User: The target is the molybdopterin synthase catalytic subunit from Fulvivirga, and the binder is an antibody Fv.

Target: MIKITELPLSPEDVMSTVYDNDAGAVNVYVGTAKVYNQDKKVVRLEYEVDIDQAIEVIEKIIEEMKDKWPVHHVTIHHRSGVLTLGEVEVVIAVSAIEAKESFAACEYAVEALRKADVIKKNEIYAEGEELHK

Starting design: VH: EVQLVESGPSLVKPSQTLSLTCSVTGDSVTRGYWNWIRKFPGNKLEFMGYIRYSGRTKYKPSLKSRISITRDTSKNQYFLQLNSVTAEDTATYYCARTGAINGILSHAMDYWGQGTSVTVSS VL: DIQMTQTTSSLSASLGDGITISCRASQDFTKGLNWYQQKPDGTVKLLIYYDNLLYSGVPSRFSGSGSGTDYSLTISNLEQEDIATYFCQQSYDLPFTFGGGTKLEIK

Backbone model:
């Protein structure tokens, strides 16, 4: 399942979507907004996204994960719009028979999502400075 | 604004191949998922399979040996072939889209064609 | 495969009433339950997706509820246009599966 939303994310809700009676492991990655970037205080984050394009890319990532590892369910929720500090930016949950595969698949998803660059992050600093990504 | 229209024969003889076309306007068959569903006499609905944006397909396991779903991206159409039909394949056939709804991809089918009735009989 | 069961095959109700249509899954899931309306003319429309989210353009008198194995569609303040057959469907696991349908008649 995939969700891109301006509403706050719930790691508990995401984790609940991947339970399977046959899964021996669930791995959950929770990415949060940083307070500082290179000694500059981040005041807020703004995400730019073409939702349809981002969903297609994320779905491709999930398909690759299922081709590479015997995972059961994968859910990815990502924030869009404006975030304040400490808010959850992304949640990735993976269920698999074995813990090893859930870790490997989850790590793949984190890296693949970062490389795809389909959800563009803008950091807003206390003095109005902005870093792209 | 998305519209799907099924077309094809209304009568097919046993052991022949059923071939149906879904013509799509208002969206591209290269995005999202494009499903075939059928409704049997007695109101039972059956998901048959889909073709997705990549051109890859998924089929209901019981149909896998007889079914093929393909597309023509230049005409914005996708197709159902069902081989070796019997009277049990008599149904109304629907094409339907799956896409993101308010940023959520949960595989709900948000646009359906009107359906086309197919009878398999000698 | 996940089997979806609608034990009530038909309902009869009066204009202005509220009704609830039940759907049971053979195994637990979440965020994969959808509801469809099929009018007598054969037209099919999505009503509810993601267990309980209202599809755009659907009147707010429709609502979805439930979790796990037990799901419900509620229609309040029934109108003549609500004469239809209602299907639940799970899209959590392939193959996707439908309930047997519940036909609503207005008496």
């Amino acid at each position: 399942m995939i969700k891109i939303t301006e509403l706050p994310l719930s790691p508990e809700d995401v984790m609940s979507t991947v339970y399977d009676n046959d899964a021996g492991a669930v791995n959950v990655y929770v990415g949060t907004a940083k307070v500082y970037n290179q000694d500059k205080k981040v005041v807020r984050l703004e995400y730019e996204v073409d939702i349809d394009q981002a969903i297609e890319v994320i779905e491709k990532i999930i398909e690759e994960m299922k081709d590479k590892w015997p995972v059961h369910h994968v859910t990815i929720h990502h924030r869009s719009g404006v975030l304040t500090l400490g808010e959850v930016e992304v949640v990735i949950a993976v269920s698999a028979i074995e813990a090893k595969e859930s870790f490997a698949a989850c790590e793949y998803a984190v890296e693949a999502l970062r490389k795809a660059d389909v959800i563009k992050k803008n950091e807003i600093y206390a003095e109005g400075e902005e870093l792209h990504k | 604004e998305v519209q799907l229209v099924e077309s094809g024969p209304s009568l097919v003889k046993p052991s022949q191949t059923l071939s149906l076309t879904c013509s799509v306007t208002g969206d591209s068959v290269t995005r999202g998922y494009w499903n075939w569903i059928r409704k049997f006499p007695g109101n039972k609905l059956e998901f048959m399979g889909y073709i997705r944006y990549s051109g890859r397909t998924k089929y209901k396991p019981s149909l896998k040996s007889r079914i093929s779903i393909t597309r023509d991206t230049s005409k914005n159409q996708y197709f159902l072939q069902l081989n070796s039909v019997t009277a049990e394949d008599t149904a109304t056939y629907y094409c339907a889209r799956t896409g993101a709804i308010n940023g959520i991809l949960s595989h709900a089918m948000d646009y359906w064609g009107q359906g086309t009735s197919v009878t398999v009989s000698s | 495969d996940i089997q979806m069961t609608q034990t009530t095959s038909s309902l009869s109700a009066s204009l202005g009433d509220g009704i609830t249509i039940s759907c049971r899954a053979s195994q637990d899931f979440t965020k994969g339950l959808n509801w469809y309306q099929q009018k007598p003319d054969g037209t099919v429309k999505l009503l509810i997706y993601y267990d309980n989210l209202l599809y755009s353009g659907v009147p707010s008198r429709f609502s979805g509820s439930g979790s796990g194995t037990d799901y419900s569609l509620t229609i309040s303040n029934l109108e003549q246009e609500d004469i239809a057959t209602y299907f639940c469907q799970q899209s959590y696991d392939l193959p996707f599966t439908f309930g047997g349908g519940t036909k609503l008649e207005i008496k």

How does this design sit?

Reply: All structures and binding effects here are computed, not measured. H: and L: mark the antibody's heavy and light chains, each numbered sequentially, and residues without a prefix belong to the target.

CDR-H3 lies along the target's first strand, with backbone hydrogen bonds from H:Gly103 to Ile4 and from H:Leu105 to Ile2. CDR-H1 and CDR-H2 face an acidic helix bearing Glu56, Glu59, Glu63 and Asp67. The light chain covers Met1, Ser16, Thr17, His73 and His77.

User: H:Ile104, in CDR-H3, packs against Lys3. Does H:Ile104 to Ala send predicted binding up, down or leave it flat?

Reply: Down, by a lot. The design has no reliable pose. Alanine is probably too short to cover the hydrocarbon stem of Lys3 and brace the loop against the strand.

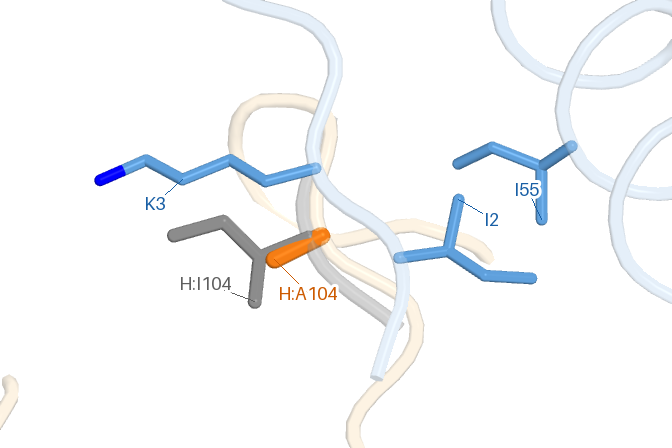
H:Ile104 to Ala near target Ile2, Lys3 and Ile55, with the old side chain gray, the new one orange and the target's residues blue. Each close-up shows one of several predicted models, with close polar atoms joined by dashes; some don't hold up in repeat predictions, and the text doesn't count them.

User: L:Gly32, in CDR-L1, just grazes Met1. With L:Gly32 to Lys, is the design predicted to bind more tightly than the starting one?

Reply: No, far less tightly, and its placement becomes uncertain. Glycine has no side chain, so there may be no room for a long, charged one this close to Met1.

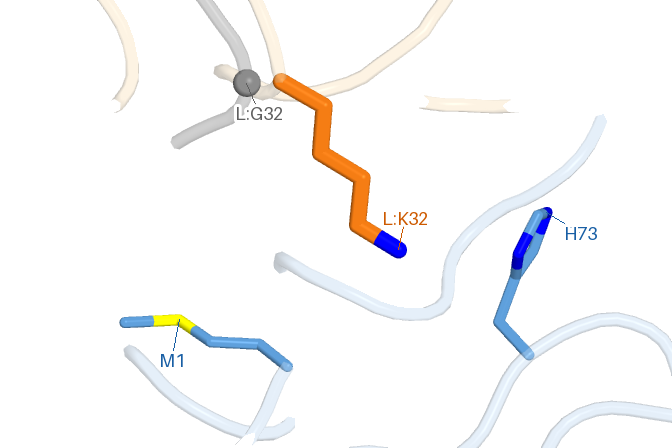
L:Gly32 to Lys near target Met1 and His73.

User: H:Arg56, in CDR-H2, forms salt bridges with Glu63 and Asp67. Does H:Arg56 to Tyr leave predicted affinity intact?

Reply: No, it drops, and no convincing pose emerges. Neutral tyrosine cannot form those salt bridges, which likely accounts for the loss.

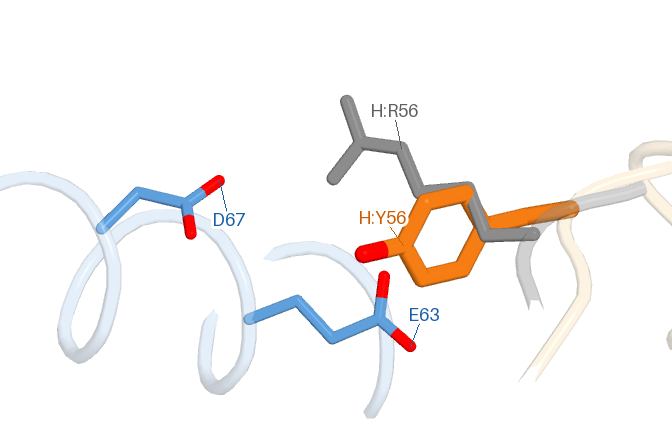
H:Arg56 to Tyr near target Glu63 and Asp67.

User: H:Tyr33, in CDR-H1, rests on Glu59 and hydrogen-bonds to it. Is predicted binding preserved with H:Tyr33 to Lys?

Reply: Yes, essentially preserved. Lysine makes a salt bridge with Glu59, apparently trading one polar contact for another without net gain. The starting design remains the best so far.

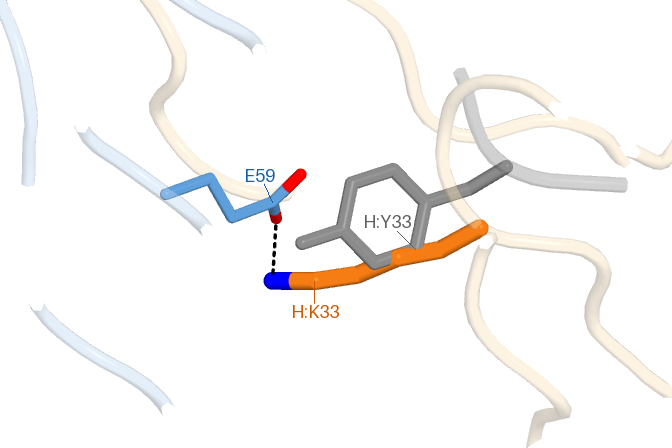
H:Tyr33 to Lys near target Glu59.

User: H:Tyr53, in CDR-H2, also packs on Glu59. Can H:Tyr53 to Phe be regarded as beneficial?

Reply: Yes, it is predicted to be beneficial, and it is carried forward. The ring now lies against both Glu59 and Lys60. Without a hydroxyl to keep hydrated, it may settle more easily onto their hydrocarbon stems.

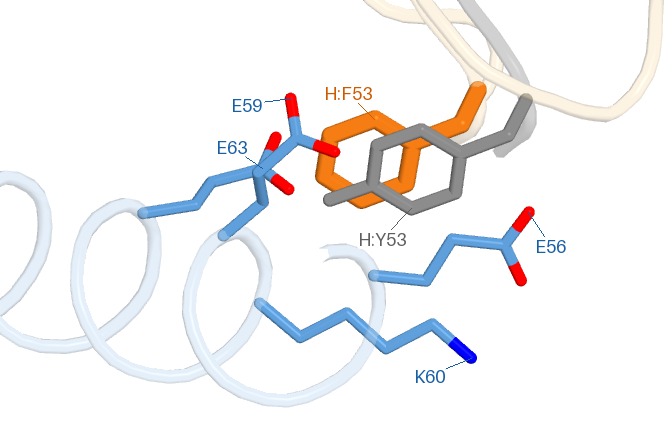
H:Tyr53 to Phe near target Glu56, Glu59, Lys60 and Glu63.

User: The next design pairs H:Phe53 to Leu with L:Thr30 to Ala. The ring covers Glu59 and Lys60, while the CDR-L1 threonine sits against Ser16 and Thr17. Up, down or flat?

Reply: Flat in the prediction, so neither edit is kept. H:Leu53 shifts to Glu56, L:Ala30 only brushes Met1, Ser16 and Thr17, and L:Tyr50 gains packing on Met1. Both positions may be tolerant, or a gain may mask a loss.

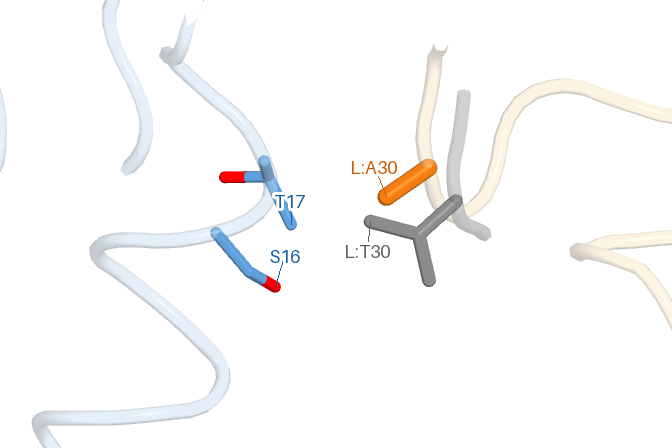
L:Thr30 to Ala near target Ser16 and Thr17.

User: In CDR-H3, H:Asn102 lightly touches Ile4, and H:Leu105 adds packing on Ile2, Ile55 and Glu59 to its backbone bond. Do H:Asn102 to Asp and H:Leu105 to Pro together bind more tightly than the best design so far?

Reply: No, the prediction is much weaker binding, with no dependable pose. Proline lacks the backbone NH used in strand pairing, and aspartate brings negative charge toward an acidic target. Either or both could be responsible.

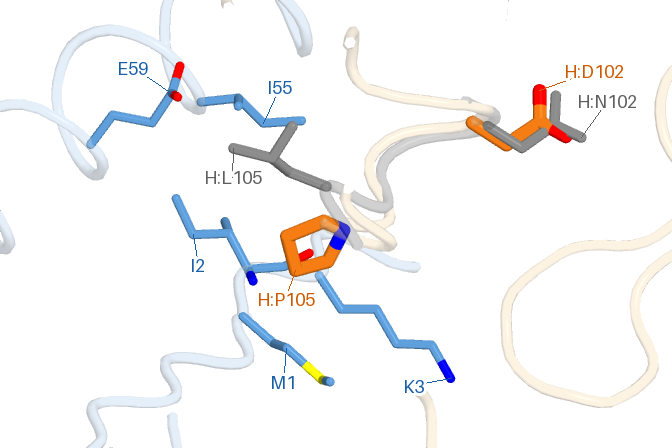
H:Leu105 to Pro and H:Asn102 to Asp, laid onto the earlier design's pose, near target Met1, Ile2, Lys3, Ile55 and Glu59.

User: H:Ala100, in CDR-H3, packs on Ile55, and L:Tyr50, in CDR-L2, hydrogen-bonds to His77. Is affinity intact after H:Ala100 to Leu plus L:Tyr50 to Arg?

Reply: No, predicted affinity drops sharply, and the antibody finds no clear placement. Leucine might crowd Ile55, while arginine puts positive charge near Lys3. This design cannot separate the two effects.

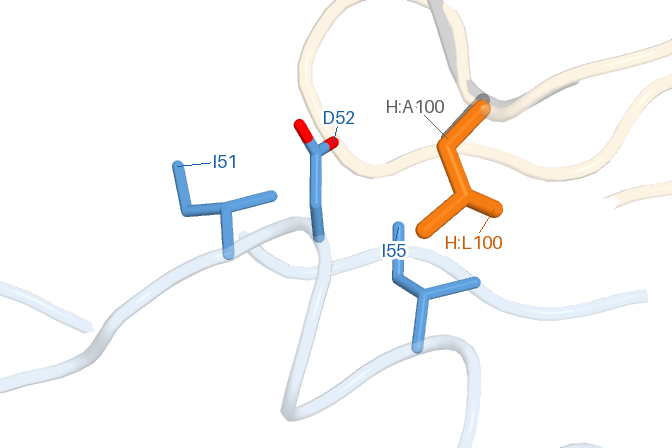
H:Ala100 to Leu, laid onto the earlier design's pose, near target Ile51, Asp52 and Ile55.

User: Is binding preserved with H:Leu105 to Val alone, where leucine reaches Ile2, Ile55 and Glu59?

Reply: No, it is predicted to be reduced. Valine keeps the backbone bond and still touches Ile2 and Ile55, but no longer packs on Glu59. It seems too short to fill the space between strand and helix.

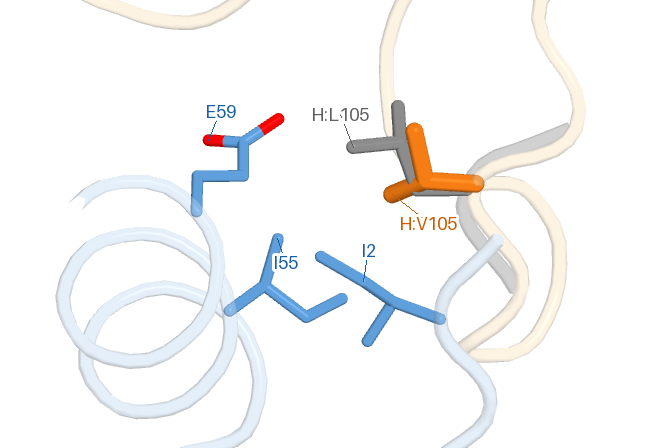
H:Leu105 to Val near target Ile2, Ile55 and Glu59.

User: In the best design so far, H:Arg56 lies on Glu63 and pairs with both Glu63 and Asp67. Is H:Arg56 to Lys beneficial?

Reply: Yes, by the prediction, and it is kept. Lysine retains the packing and both salt bridges, while L:Tyr50 loses its hydrogen bond to His77. Set beside the tyrosine result, this suggests positive charge matters here, though the contacts don't explain why lysine beats arginine.

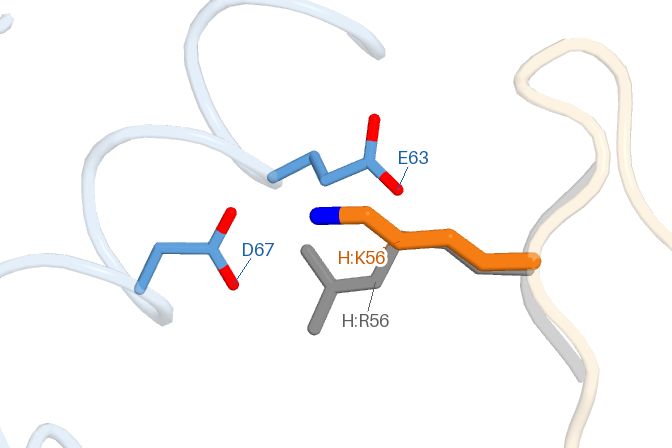
H:Arg56 to Lys near target Glu63 and Asp67.

User: L:Tyr50 now only skims Met1, Lys3 and His77. Does L:Tyr50 to Asp move binding up, down or neither?

Reply: Steeply down in the prediction, with no trustworthy pose. Such light contacts hardly explain so large a loss. The ring may shield this patch or support CDR-H3, which a small charged group would do poorly.

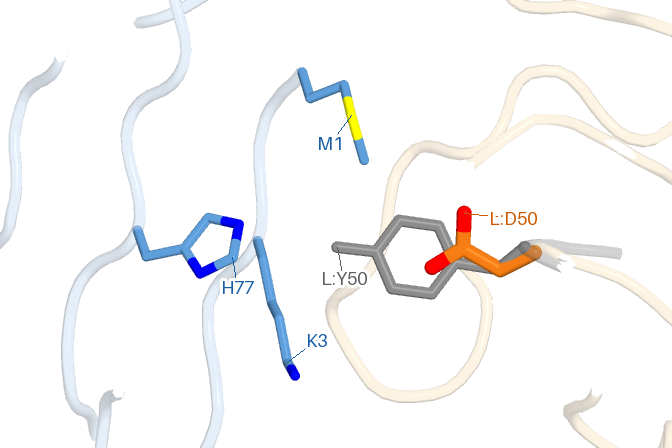
L:Tyr50 to Asp near target Met1, Lys3 and His77.

User: Back at H:Leu105, nestled among Ile2, Ile55 and Glu59, does H:Leu105 to Phe bind more tightly than the best design so far?

Reply: No, it is expected to bind far less tightly, and the pose is in doubt. The rigid ring probably cannot fit without disturbing the strand pairing, so being hydrophobic is not enough.

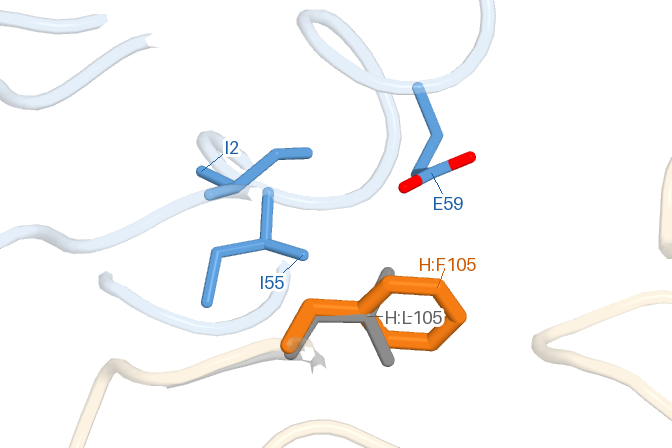
H:Leu105 to Phe near target Ile2, Ile55 and Glu59.

User: In CDR-L1, L:Thr30 now packs on Thr17, and L:Leu33 has no lasting target contact. Do L:Thr30 to Ser and L:Leu33 to Phe leave affinity intact?

Reply: Predicted affinity actually increases, and both edits are carried forward. L:Ser30 packs on Ser16 and hydrogen-bonds to it, while L:Phe33 stays off the target. H:Ser106 gains packing on Met1, and L:Tyr50 regains its bond to His77. The new serine bond, a reshaping of the loop by phenylalanine, or both could contribute.

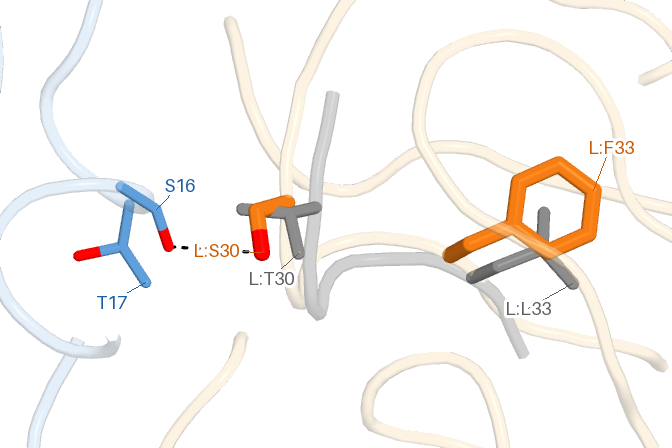
L:Thr30 to Ser and L:Leu33 to Phe, with target Ser16 and Thr17.

User: L:Tyr92, in CDR-L3, hydrogen-bonds to the backbone of Thr17 and Tyr19 and packs on Thr17 and His73. Is binding preserved with L:Tyr92 to Phe?

Reply: Yes, predicted binding is about the same, and tyrosine stays. Phenylalanine keeps only the packing on His73. The hydroxyl's bonds apparently add little overall, perhaps because they replace bonds to water.

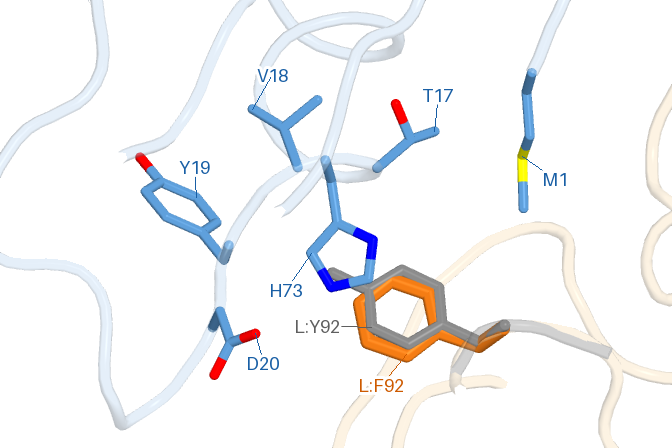
L:Tyr92 to Phe near target Met1, Thr17, Val18, Tyr19, Asp20 and His73.

User: H:Leu105 still touches Glu59 as well as Ile2 and Ile55. Does H:Leu105 to Arg benefit engagement of the target?

Reply: No, it is predicted to be detrimental. Arginine keeps the backbone bond and all three packing partners, and adds a salt bridge with Glu59. However, H:Ser106 loses its packing on Met1 and L:Ser30 its bond to Ser16. Fitting a long, charged group beside two isoleucines may cost more than the bridge returns.

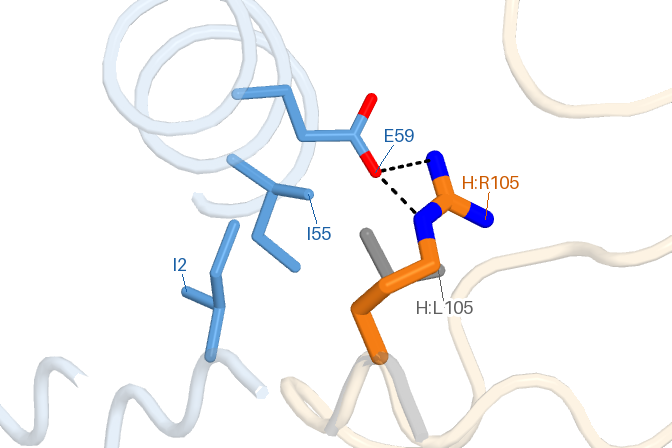
H:Leu105 to Arg near target Ile2, Ile55 and Glu59.

User: H:Tyr33 now makes only glancing contact with Glu59. With H:Tyr33 to Glu, is binding up, down or flat?

Reply: Up in the prediction, and the edit is kept. H:Glu33 has no steady target contact, but H:Arg52 gains a salt bridge with Glu59. The glutamate may help orient that arginine or give it room. Such an indirect effect would fit with lysine at H:33 bridging to Glu59 itself yet gaining nothing.

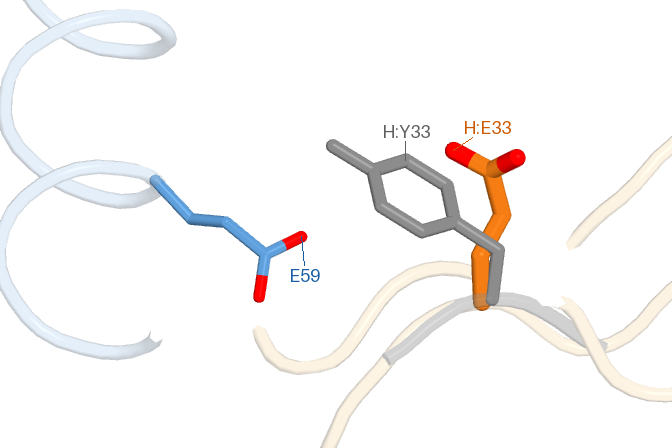
H:Tyr33 to Glu near target Glu59.

User: Which design is best overall?

Reply: The one combining H:Tyr33 to Glu, H:Tyr53 to Phe, H:Arg56 to Lys, L:Thr30 to Ser and L:Leu33 to Phe. It is predicted to bind far better than the start, and its modelled interface is confident.

Final design: VH: EVQLVESGPSLVKPSQTLSLTCSVTGDSVTRGEWNWIRKFPGNKLEFMGYIRFSGKTKYKPSLKSRISITRDTSKNQYFLQLNSVTAEDTATYYCARTGAINGILSHAMDYWGQGTSVTVSS VL: DIQMTQTTSSLSASLGDGITISCRASQDFSKGFNWYQQKPDGTVKLLIYYDNLLYSGVPSRFSGSGSGTDYSLTISNLEQEDIATYFCQQSYDLPFTFGGGTKLEIK

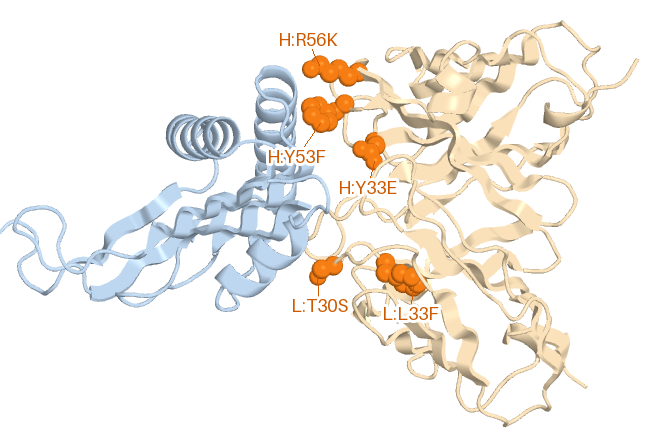
The whole final complex, with the target pale blue, the binder pale orange and side chains that differ from the start as orange spheres.

User: What does this target want from a binder?

Reply: The predictions favor a CDR-H3 paired with the target's first strand through the backbones of H:Gly103 and H:Leu105. They prefer isoleucine to alanine at H:104, over Lys3, and leucine at H:105, against Ile2 and Ile55, where valine, phenylalanine and arginine all fare worse.

Along the acidic helix, they favor well-placed positive charges: H:Arg31 at Glu56, H:Arg52 at Glu59 and Glu63, and H:Lys56 at Asp67. Phenylalanine at H:53 covers the helix's side-chain stems, and glutamate at H:33 seems to help indirectly.

On the light chain, they favor glycine at L:32, tyrosine at L:50, either tyrosine or phenylalanine at L:92 against His73, and L:Ser30 together with L:Phe33.

They argue against lysine at L:32, aspartate at L:50, losing the charge at H:56, and assuming that an extra salt bridge will improve a design.